# Nanobody variants against sperm flagellar protein 1

The target is sperm flagellar protein 1 isoform X2, from the elegans subgroup.

Target sequence: MHTVSGKNLSIEEVEDVQKWLLQNSISTHRLRREFSDVLPLAEVLKRDYPRLIDLHNYPKKSSVQLKLANWETFNFKVLSKFNMTLSRDFMDQLANGVNGAAEVLLHEVIRLEKRQRVAEERNASLRQEQAWEENDEVKTVVVNKQPGQGHYY

Starting nanobody, numbered sequentially along the chain: QVQLQESGGGLVQAGGSLRLSCAASGSISSFNSIDWDRQAPGKQRELVATITNEGGTSYADSVKGRFTISRDNAKNTVYLQMNSLKPEDTAVYYCNANRFILGRPTIDYWGQGTQVTVSS

In silico complex, binder last:
């Protein structure tokens, strides 16, 4: 398991988090007020992982102890399936709304999304290569559509 | 299409052990995670244990130290070793395999379940 704990983010990592927040229509104000609870993150991730995330597991909470319970549930049910785990100290920082904790978490989510994208692109390329070996018609279609030939039909 | 078949369930005395198996009809190395879930009568299905394609494991607090999840990629099989069984472990146990594809719905497969009954 990849263990996530607190760290200082580089300028580039902070910029990646800011870009991700903009793409998901999340203001810095909302981040600081709401991401001490897991529900806002779970709502964003459910768009890409609808069968993995059951929002009924993460009702909005107001106390630190109840927010921590939500983070522990999310850590076990969701993050563990991506080979990731949050340390207890880091979940405590998240539930207490410690400055910078939410940004570190989002940095790790961005890394996870990038890893999933690269893996899917590699798997798609392998399936396409296997199809080429078994079917010349498929190879002909791909060659006709390659943009590197400088012609558009 | 991958099919999953659980086996190894049965009736056991409290304090006993069982080993569940989940046999897949195809390669299990392509899944991001494979899980054991359980559902007792009248209760919601709950996650018991997970194993990732990188070999990471995670357990529910109620089973930590008693249950061990493992996998054998050559046999396309995932196991759940259950020790020190308690009556509250009585449930139907399901195997679940997940593949996460960005930009597409998550692909998951479920077995039909195997009954585990722990008598007091």
């Amino acid at each position: 398991m990849h263990t996530v704990s607190g760290k200082n983010l580089s300028i580039e990592e902070v910029e990646d988090v800011q870009k991700w927040l903009l793409q998901n229509s999340i203001s810095t104000h909302r981040l600081r007020r709401e991401f001490s609870d897991v529900l806002p993150l779970a709502e964003v991730l459910k768009r890409d992982y609808p069968r993995l995330i059951d929002l009924h597991n993460y009702p909005k909470k107001s106390s630190v102890q109840l927010k921590l319970a939500n983070w522990e549930t999310f850590n076990f049910k969701v993050l563990s399936k991506f080979n990731m785990t949050l340390s207890r100290d880091f979940m405590d920082q998240l539930a207490n709304g410690v400055n910078g904790a939410a940004e570190v978490l989002l940095h790790e989510v961005i890394r996870l999304e990038k890893r999933q994208r690269v893996a899917e692109e590699r798997n798609a390329s392998l399936r396409q290569e296997q199809a080429w070996e078994e079917n010349d018609e498929v190879k002909t279609v791909v060659v006709n559509k390659q943009p590197g030939q400088g012609h558009y039909y | 299409q991958v099919q999953l078949q659980e086996s190894g369930g049965g009736l056991v005395q409290a304090g006993g052990s069982l080993r569940l198996s989940c046999a897949a009809s195809g390669s299990i190395s392509s899944f991001n995670s494979i899980d054991w879930d359980r559902q007792a009568p009248g209760k919601q299905r709950e996650l018991v244990a997970t194993i990732t394609n990188e070999g990471g494991t995670s357990y529910a607090d109620s089973v930590k130290g008693r249950f061990t999840i493992s996998r054998d990629n050559a046999k396309n099989t995932v196991y759940l070793q259950m020790n020190s069984l308690k009556p509250e472990d009585t449930a139907v146990y399901y195997c679940n395999a997940n593949r996460f594809i960005l930009g597409r719905p998550t692909i998951d497969y479920w077995g039909q379940g195997t009954q585990v009954t722990v008598s007091s």

All structures and binding changes here come from computational prediction, not measurement.

## 1. p.Gly56Asn + p.Ser58Gly

Predicted binding is sharply reduced by p.Gly56Asn + p.Ser58Gly, so the starting design remains the running best. In its CDR2 loop, Gly56 grazes target Met1 and Asn83, while Ser58 rests against target Phe76. The variant has no reliable pose, and the effects of the two mutations cannot be separated.

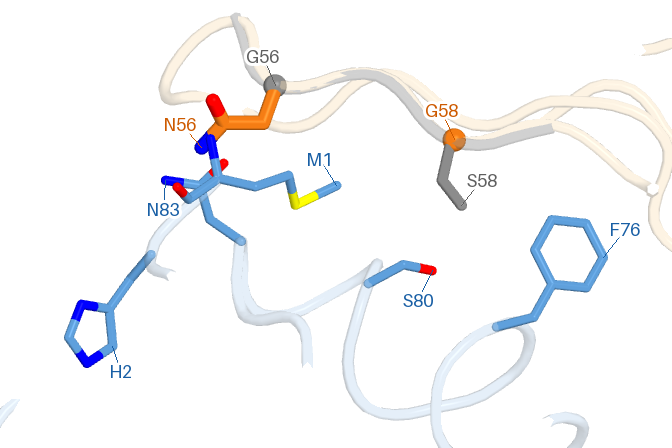
The p.Gly56Asn + p.Ser58Gly variant is overlaid on the earlier pose, with old side chains gray, new ones orange, and target Met1, His2, Phe76, Ser80 and Asn83 blue. Each close-up shows one of several predicted models, with close polar atoms joined by dashes; only those that persist from model to model count as bonds in the text.

## 2. p.Ser58Leu

On its own, p.Ser58Leu greatly reduces predicted binding. Leucine might seem a good partner for the aromatic ring of target Phe76, yet the nanobody can no longer be placed with confidence. The space beside that ring may suit only a small, polar residue such as serine.

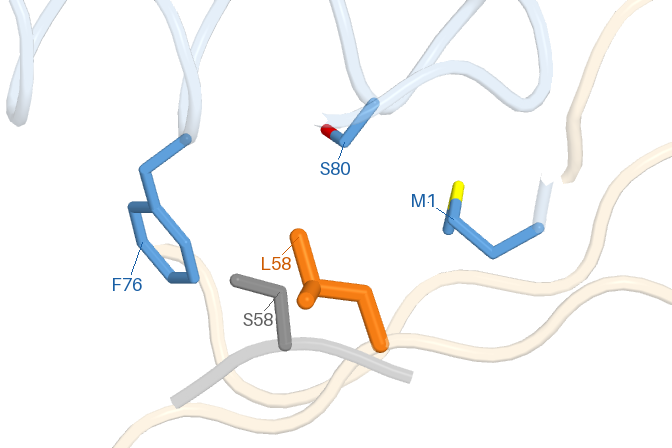
Binder mutation p.Ser58Leu is shown with target Met1, Phe76 and Ser80.

## 3. p.Thr52Asp + p.Ser58Ile

With p.Thr52Asp + p.Ser58Ile, predicted binding is strongly reduced. Binder Thr52, in CDR2, originally touches target Lys81 and hydrogen-bonds to target Asn83. The variant adds a charge there and bulk beside target Phe76, and no dependable pose emerges. Either mutation could be responsible.

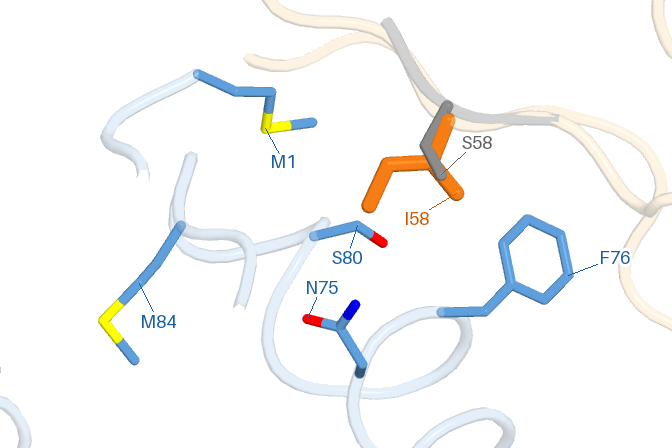
Overlaid on the earlier pose, p.Ser58Ile appears with target Met1, Asn75, Phe76, Ser80 and Met84.

## 4. p.Asp35Phe

The CDR1 mutation p.Asp35Phe leaves predicted binding much reduced. Binder Asp35 forms a salt bridge with target Lys81, which the larger, uncharged phenylalanine cannot do. Losing that charge pairing is a plausible cause, although the new pose is too uncertain to confirm it.

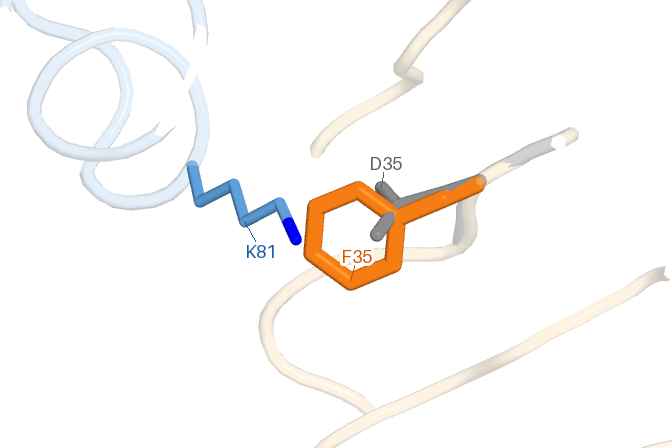
Target Lys81 is drawn with p.Asp35Phe, superimposed on the earlier pose.

## 5. p.Thr52Gly

Predicted binding is heavily reduced with p.Thr52Gly. Glycine removes the side chain that meets target Lys81 and Asn83 and makes the backbone more flexible. No convincing pose results, suggesting that threonine's shape, its hydrogen bonding or both help seat CDR2.

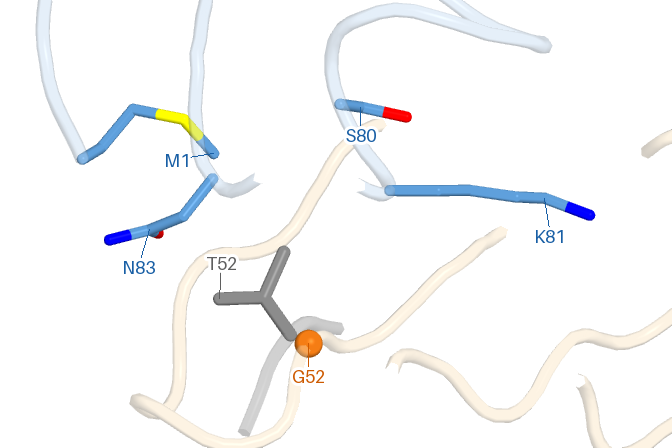
Binder mutation p.Thr52Gly appears with target Met1, Ser80, Lys81 and Asn83.

## 6. p.Tyr59Met + p.Leu102Pro

Together, p.Tyr59Met + p.Leu102Pro improve predicted binding, and this variant becomes the running best. Binder position 59, in CDR2, only brushes target Phe76 with either side chain. In CDR3, Leu102 lies against target Tyr49 and Arg117, whereas its replacement meets target Gln116. Proline may hold the loop in a useful shape, but neither mutation can be credited alone.

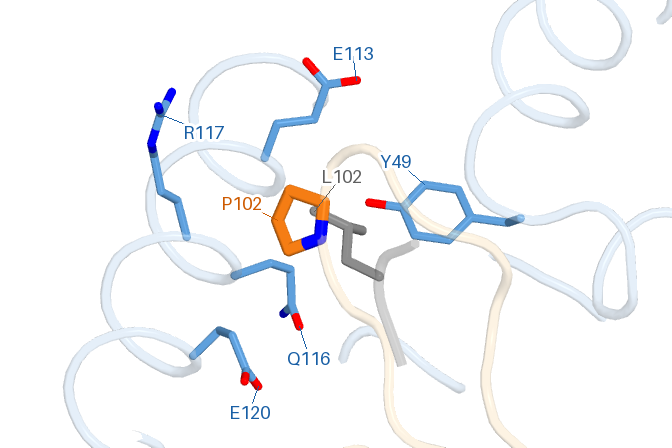
Binder mutation p.Leu102Pro is shown with target Tyr49, Glu113, Gln116, Arg117 and Glu120.

## 7. p.Ile107His

Adding p.Ile107His improves predicted binding, and the mutation is carried forward. This CDR3 position makes no consistent contact with the target before or after, so contacts do not explain the gain. A more polar side chain might influence the loop indirectly.

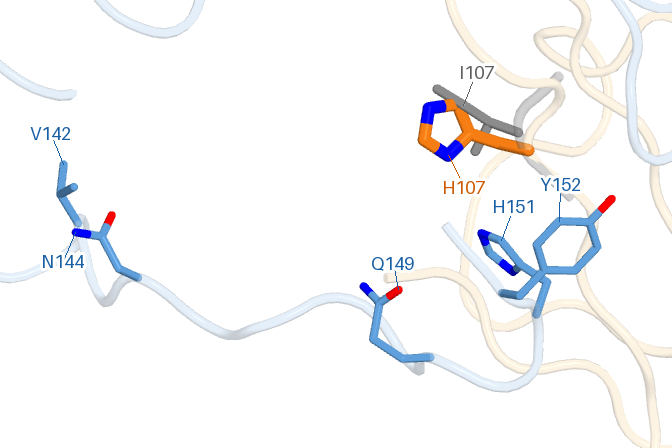
Target Val142, Asn144, Gln149, His151 and Tyr152 are drawn around p.Ile107His.

## 8. p.Tyr109Thr

Predicted binding is essentially unchanged by p.Tyr109Thr, so the running best keeps tyrosine. Neither residue engages the target steadily from this end of CDR3, and the aromatic ring appears dispensable for the interface.

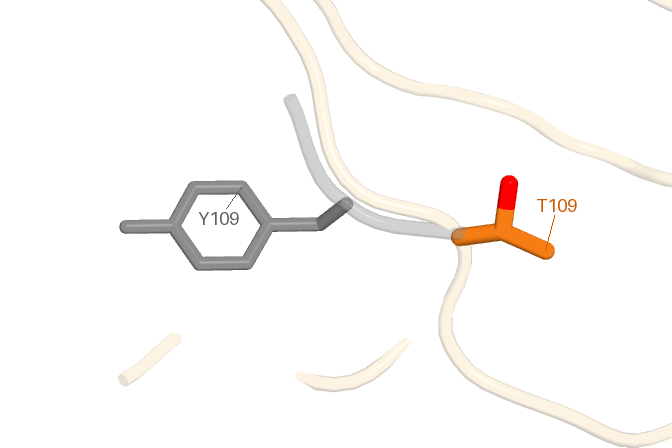
Binder mutation p.Tyr109Thr is shown with no target residue near enough to draw.

## 9. p.Phe100Leu + p.Asp108Asn

The CDR3 pair p.Phe100Leu + p.Asp108Asn leaves predicted binding about unchanged and is not kept. Binder Phe100 sits in a largely hydrophobic patch formed by target Tyr49, Leu52, Lys81 and Phe82, and leucine reaches all but Leu52. Neutralizing binder Asp108 removes its salt bridge to target Arg51, leaving asparagine in faint contact with target Tyr152.

The pose also moves. Binder Pro102 now meets target Asp48, binder Gly103 forms a backbone-to-backbone hydrogen bond with that residue, and binder Pro105 leans on target Arg51. These gains may offset the losses.

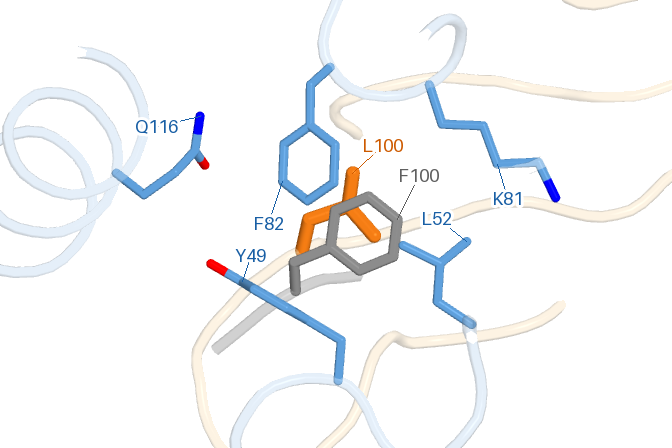
Binder mutation p.Phe100Leu appears with target Tyr49, Leu52, Lys81, Phe82 and Gln116.

## 10. p.Gly56Ala

With p.Gly56Ala, predicted binding is greatly reduced. In the running best, the Gly56 backbone hydrogen-bonds to target Asn83. Alanine instead contacts target Met1, and the nanobody changes position. Even a methyl group may be too much here, or the CDR2 turn may need backbone angles that favor glycine.

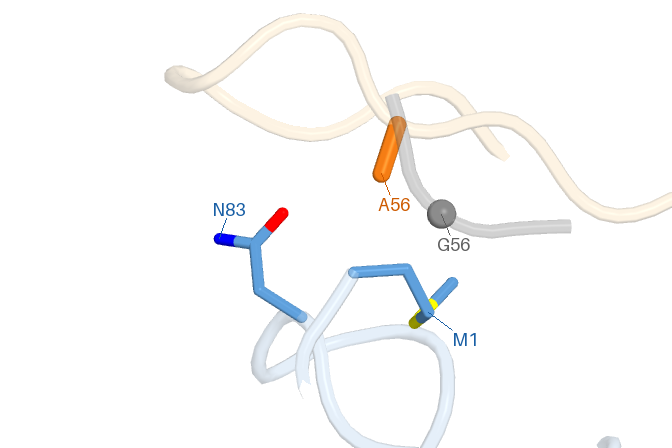
Target Met1 and Asn83 are drawn beside p.Gly56Ala.

## 11. p.Ser33Met + p.Gly56Phe

Combining p.Ser33Met + p.Gly56Phe sharply reduces predicted binding. Both mutations enlarge small binder residues: Ser33 in CDR1, which touches target Lys81, and Gly56, beside target Asn83. The variant has no trustworthy pose. Given the alanine result, phenylalanine could account for the drop, so the effect of methionine remains unknown.

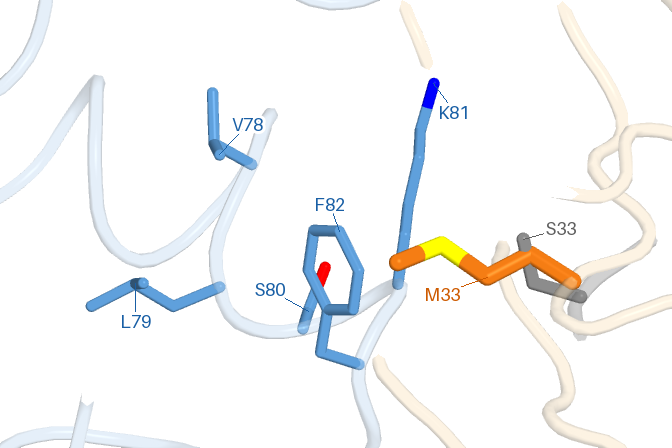
Laid onto the earlier pose, p.Ser33Met is shown with target Val78, Leu79, Ser80, Lys81 and Phe82.

## 12. p.Thr52Val + p.Arg99Tyr

Predicted binding is strongly reduced by p.Thr52Val + p.Arg99Tyr. Valine resembles threonine in shape and touches target Lys81 and Asn83, but it lacks the hydroxyl. The hydrogen bond from this position to target Asn83 disappears, as do those from binder Glu54 and Gly56.

In CDR3, tyrosine removes a positive charge near target Arg127 and hydrogen-bonds to target Glu120 and Asn123. Those changes look favorable, making valine the likelier cause, though this variant does not isolate it.

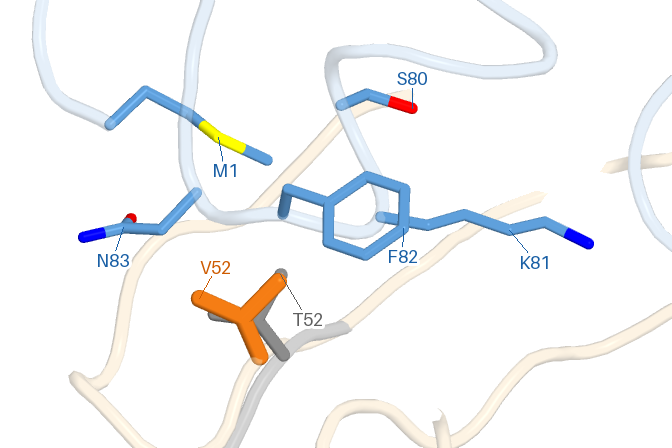
Binder mutation p.Thr52Val appears with target Met1, Ser80, Lys81, Phe82 and Asn83.

## 13. p.Asn53Ser + p.Pro105Tyr

Predicted binding is improved by p.Asn53Ser + p.Pro105Tyr, and both mutations join the running best. Binder position 53, in CDR2, has no lasting target contact in either form. In CDR3, Pro105 skims target Asp48 and Pro50, while tyrosine skims only Asp48. These contacts leave the gain unexplained. Binder Glu54 and Gly56 also lose their hydrogen bonds to target Asn83, so those bonds seem dispensable.

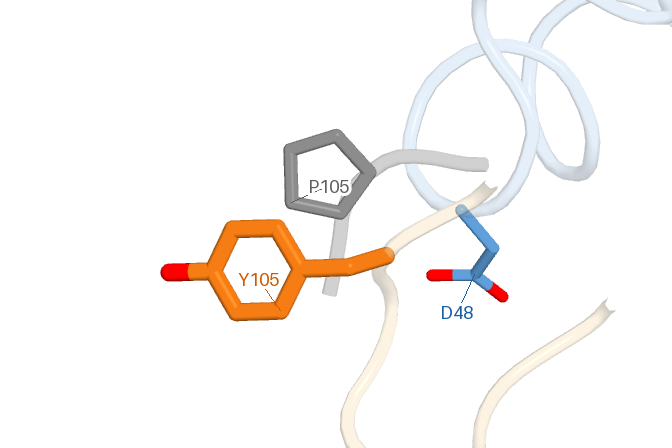
Target Asp48 is drawn with p.Pro105Tyr, with the old binder overlaid on the new pose.

## 14. p.Ser58Pro

The mutation p.Ser58Pro greatly reduces predicted binding. Proline keeps serine's contact with target Phe76 and adds target Met1 and Ser80. However, the nanobody moves, and its Asp35 and Thr50 no longer sit against target Lys81. The extra local contact seems to come at the expense of the fit around that lysine.

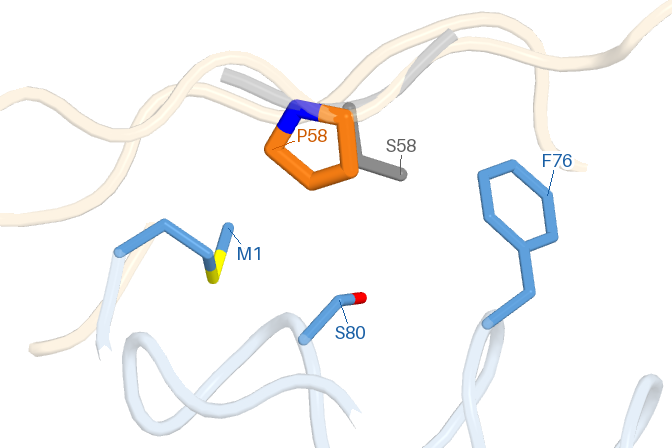
With the old binder laid onto the new pose, p.Ser58Pro appears beside target Met1, Phe76 and Ser80.

## 15. p.Ser58Ile + p.Phe100Leu

With p.Ser58Ile + p.Phe100Leu, predicted binding is much reduced, and the running best stands. Like proline, isoleucine reaches target Met1, Phe76 and Ser80 in an altered pose, and binder Thr50 loses contact with target Lys81. Binder Leu100 again misses target Leu52. The earlier results at position 58 cast suspicion on isoleucine, but leucine may contribute.

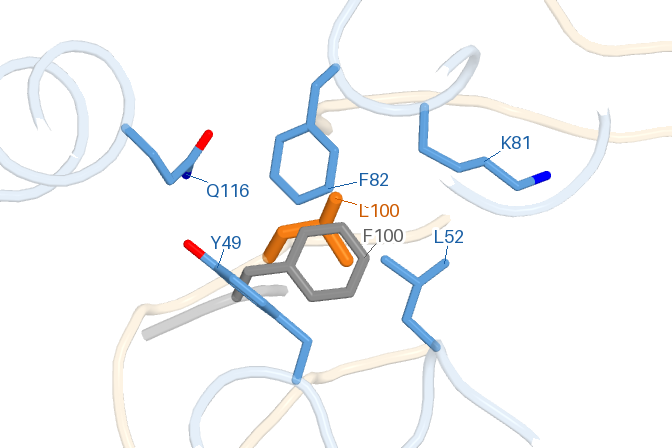
Target Tyr49, Leu52, Lys81, Phe82 and Gln116 are drawn around p.Phe100Leu.

## The best design and what the target favors

The overall best is variant 13, carrying p.Asn53Ser + p.Tyr59Met + p.Leu102Pro + p.Pro105Tyr + p.Ile107His. Its predicted binding is greatly improved over the start, and its interface is modelled with moderate confidence.

Final sequence: QVQLQESGGGLVQAGGSLRLSCAASGSISSFNSIDWDRQAPGKQRELVATITSEGGTSMADSVKGRFTISRDNAKNTVYLQMNSLKPEDTAVYYCNANRFIPGRYTHDYWGQGTQVTVSS

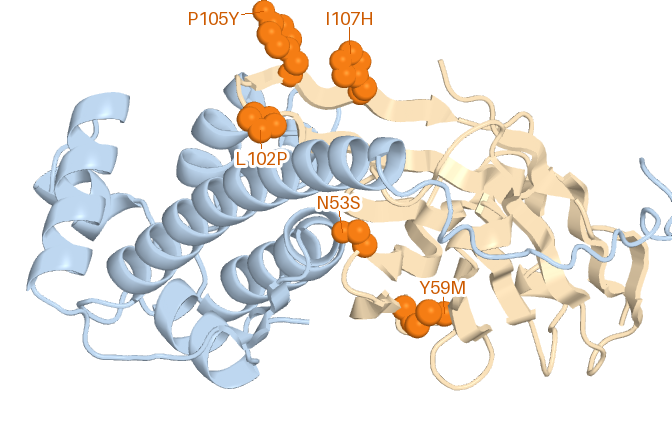
The final complex shows the target in pale blue and the binder in pale orange, with side chains that differ from the start as orange spheres.

The predictions favor a binder built around target Lys81, with an acidic Asp35 supplying the salt bridge and binder Ser33 and Thr50 alongside. Threonine is preferred at binder position 52, probably for its hydrogen bond to target Asn83. Target Phe76 is met by a small Ser58 and by framework Leu47 and Ala60. Binder position 100 offers a hydrophobic side chain to target Tyr49, Leu52, Lys81 and Phe82, with phenylalanine covering more of this patch than leucine.

The computed gains come from variants that leave those residues in place. They include His107 by itself, Met59 paired with Pro102 (which finally rests against target Arg117), and Ser53 paired with Tyr105. The predictions argue against trading the charge at binder position 35 for an aromatic ring, replacing Thr52, giving Gly56 a side chain, or putting proline or a bulky hydrophobic residue at position 58, even when doing so adds contacts.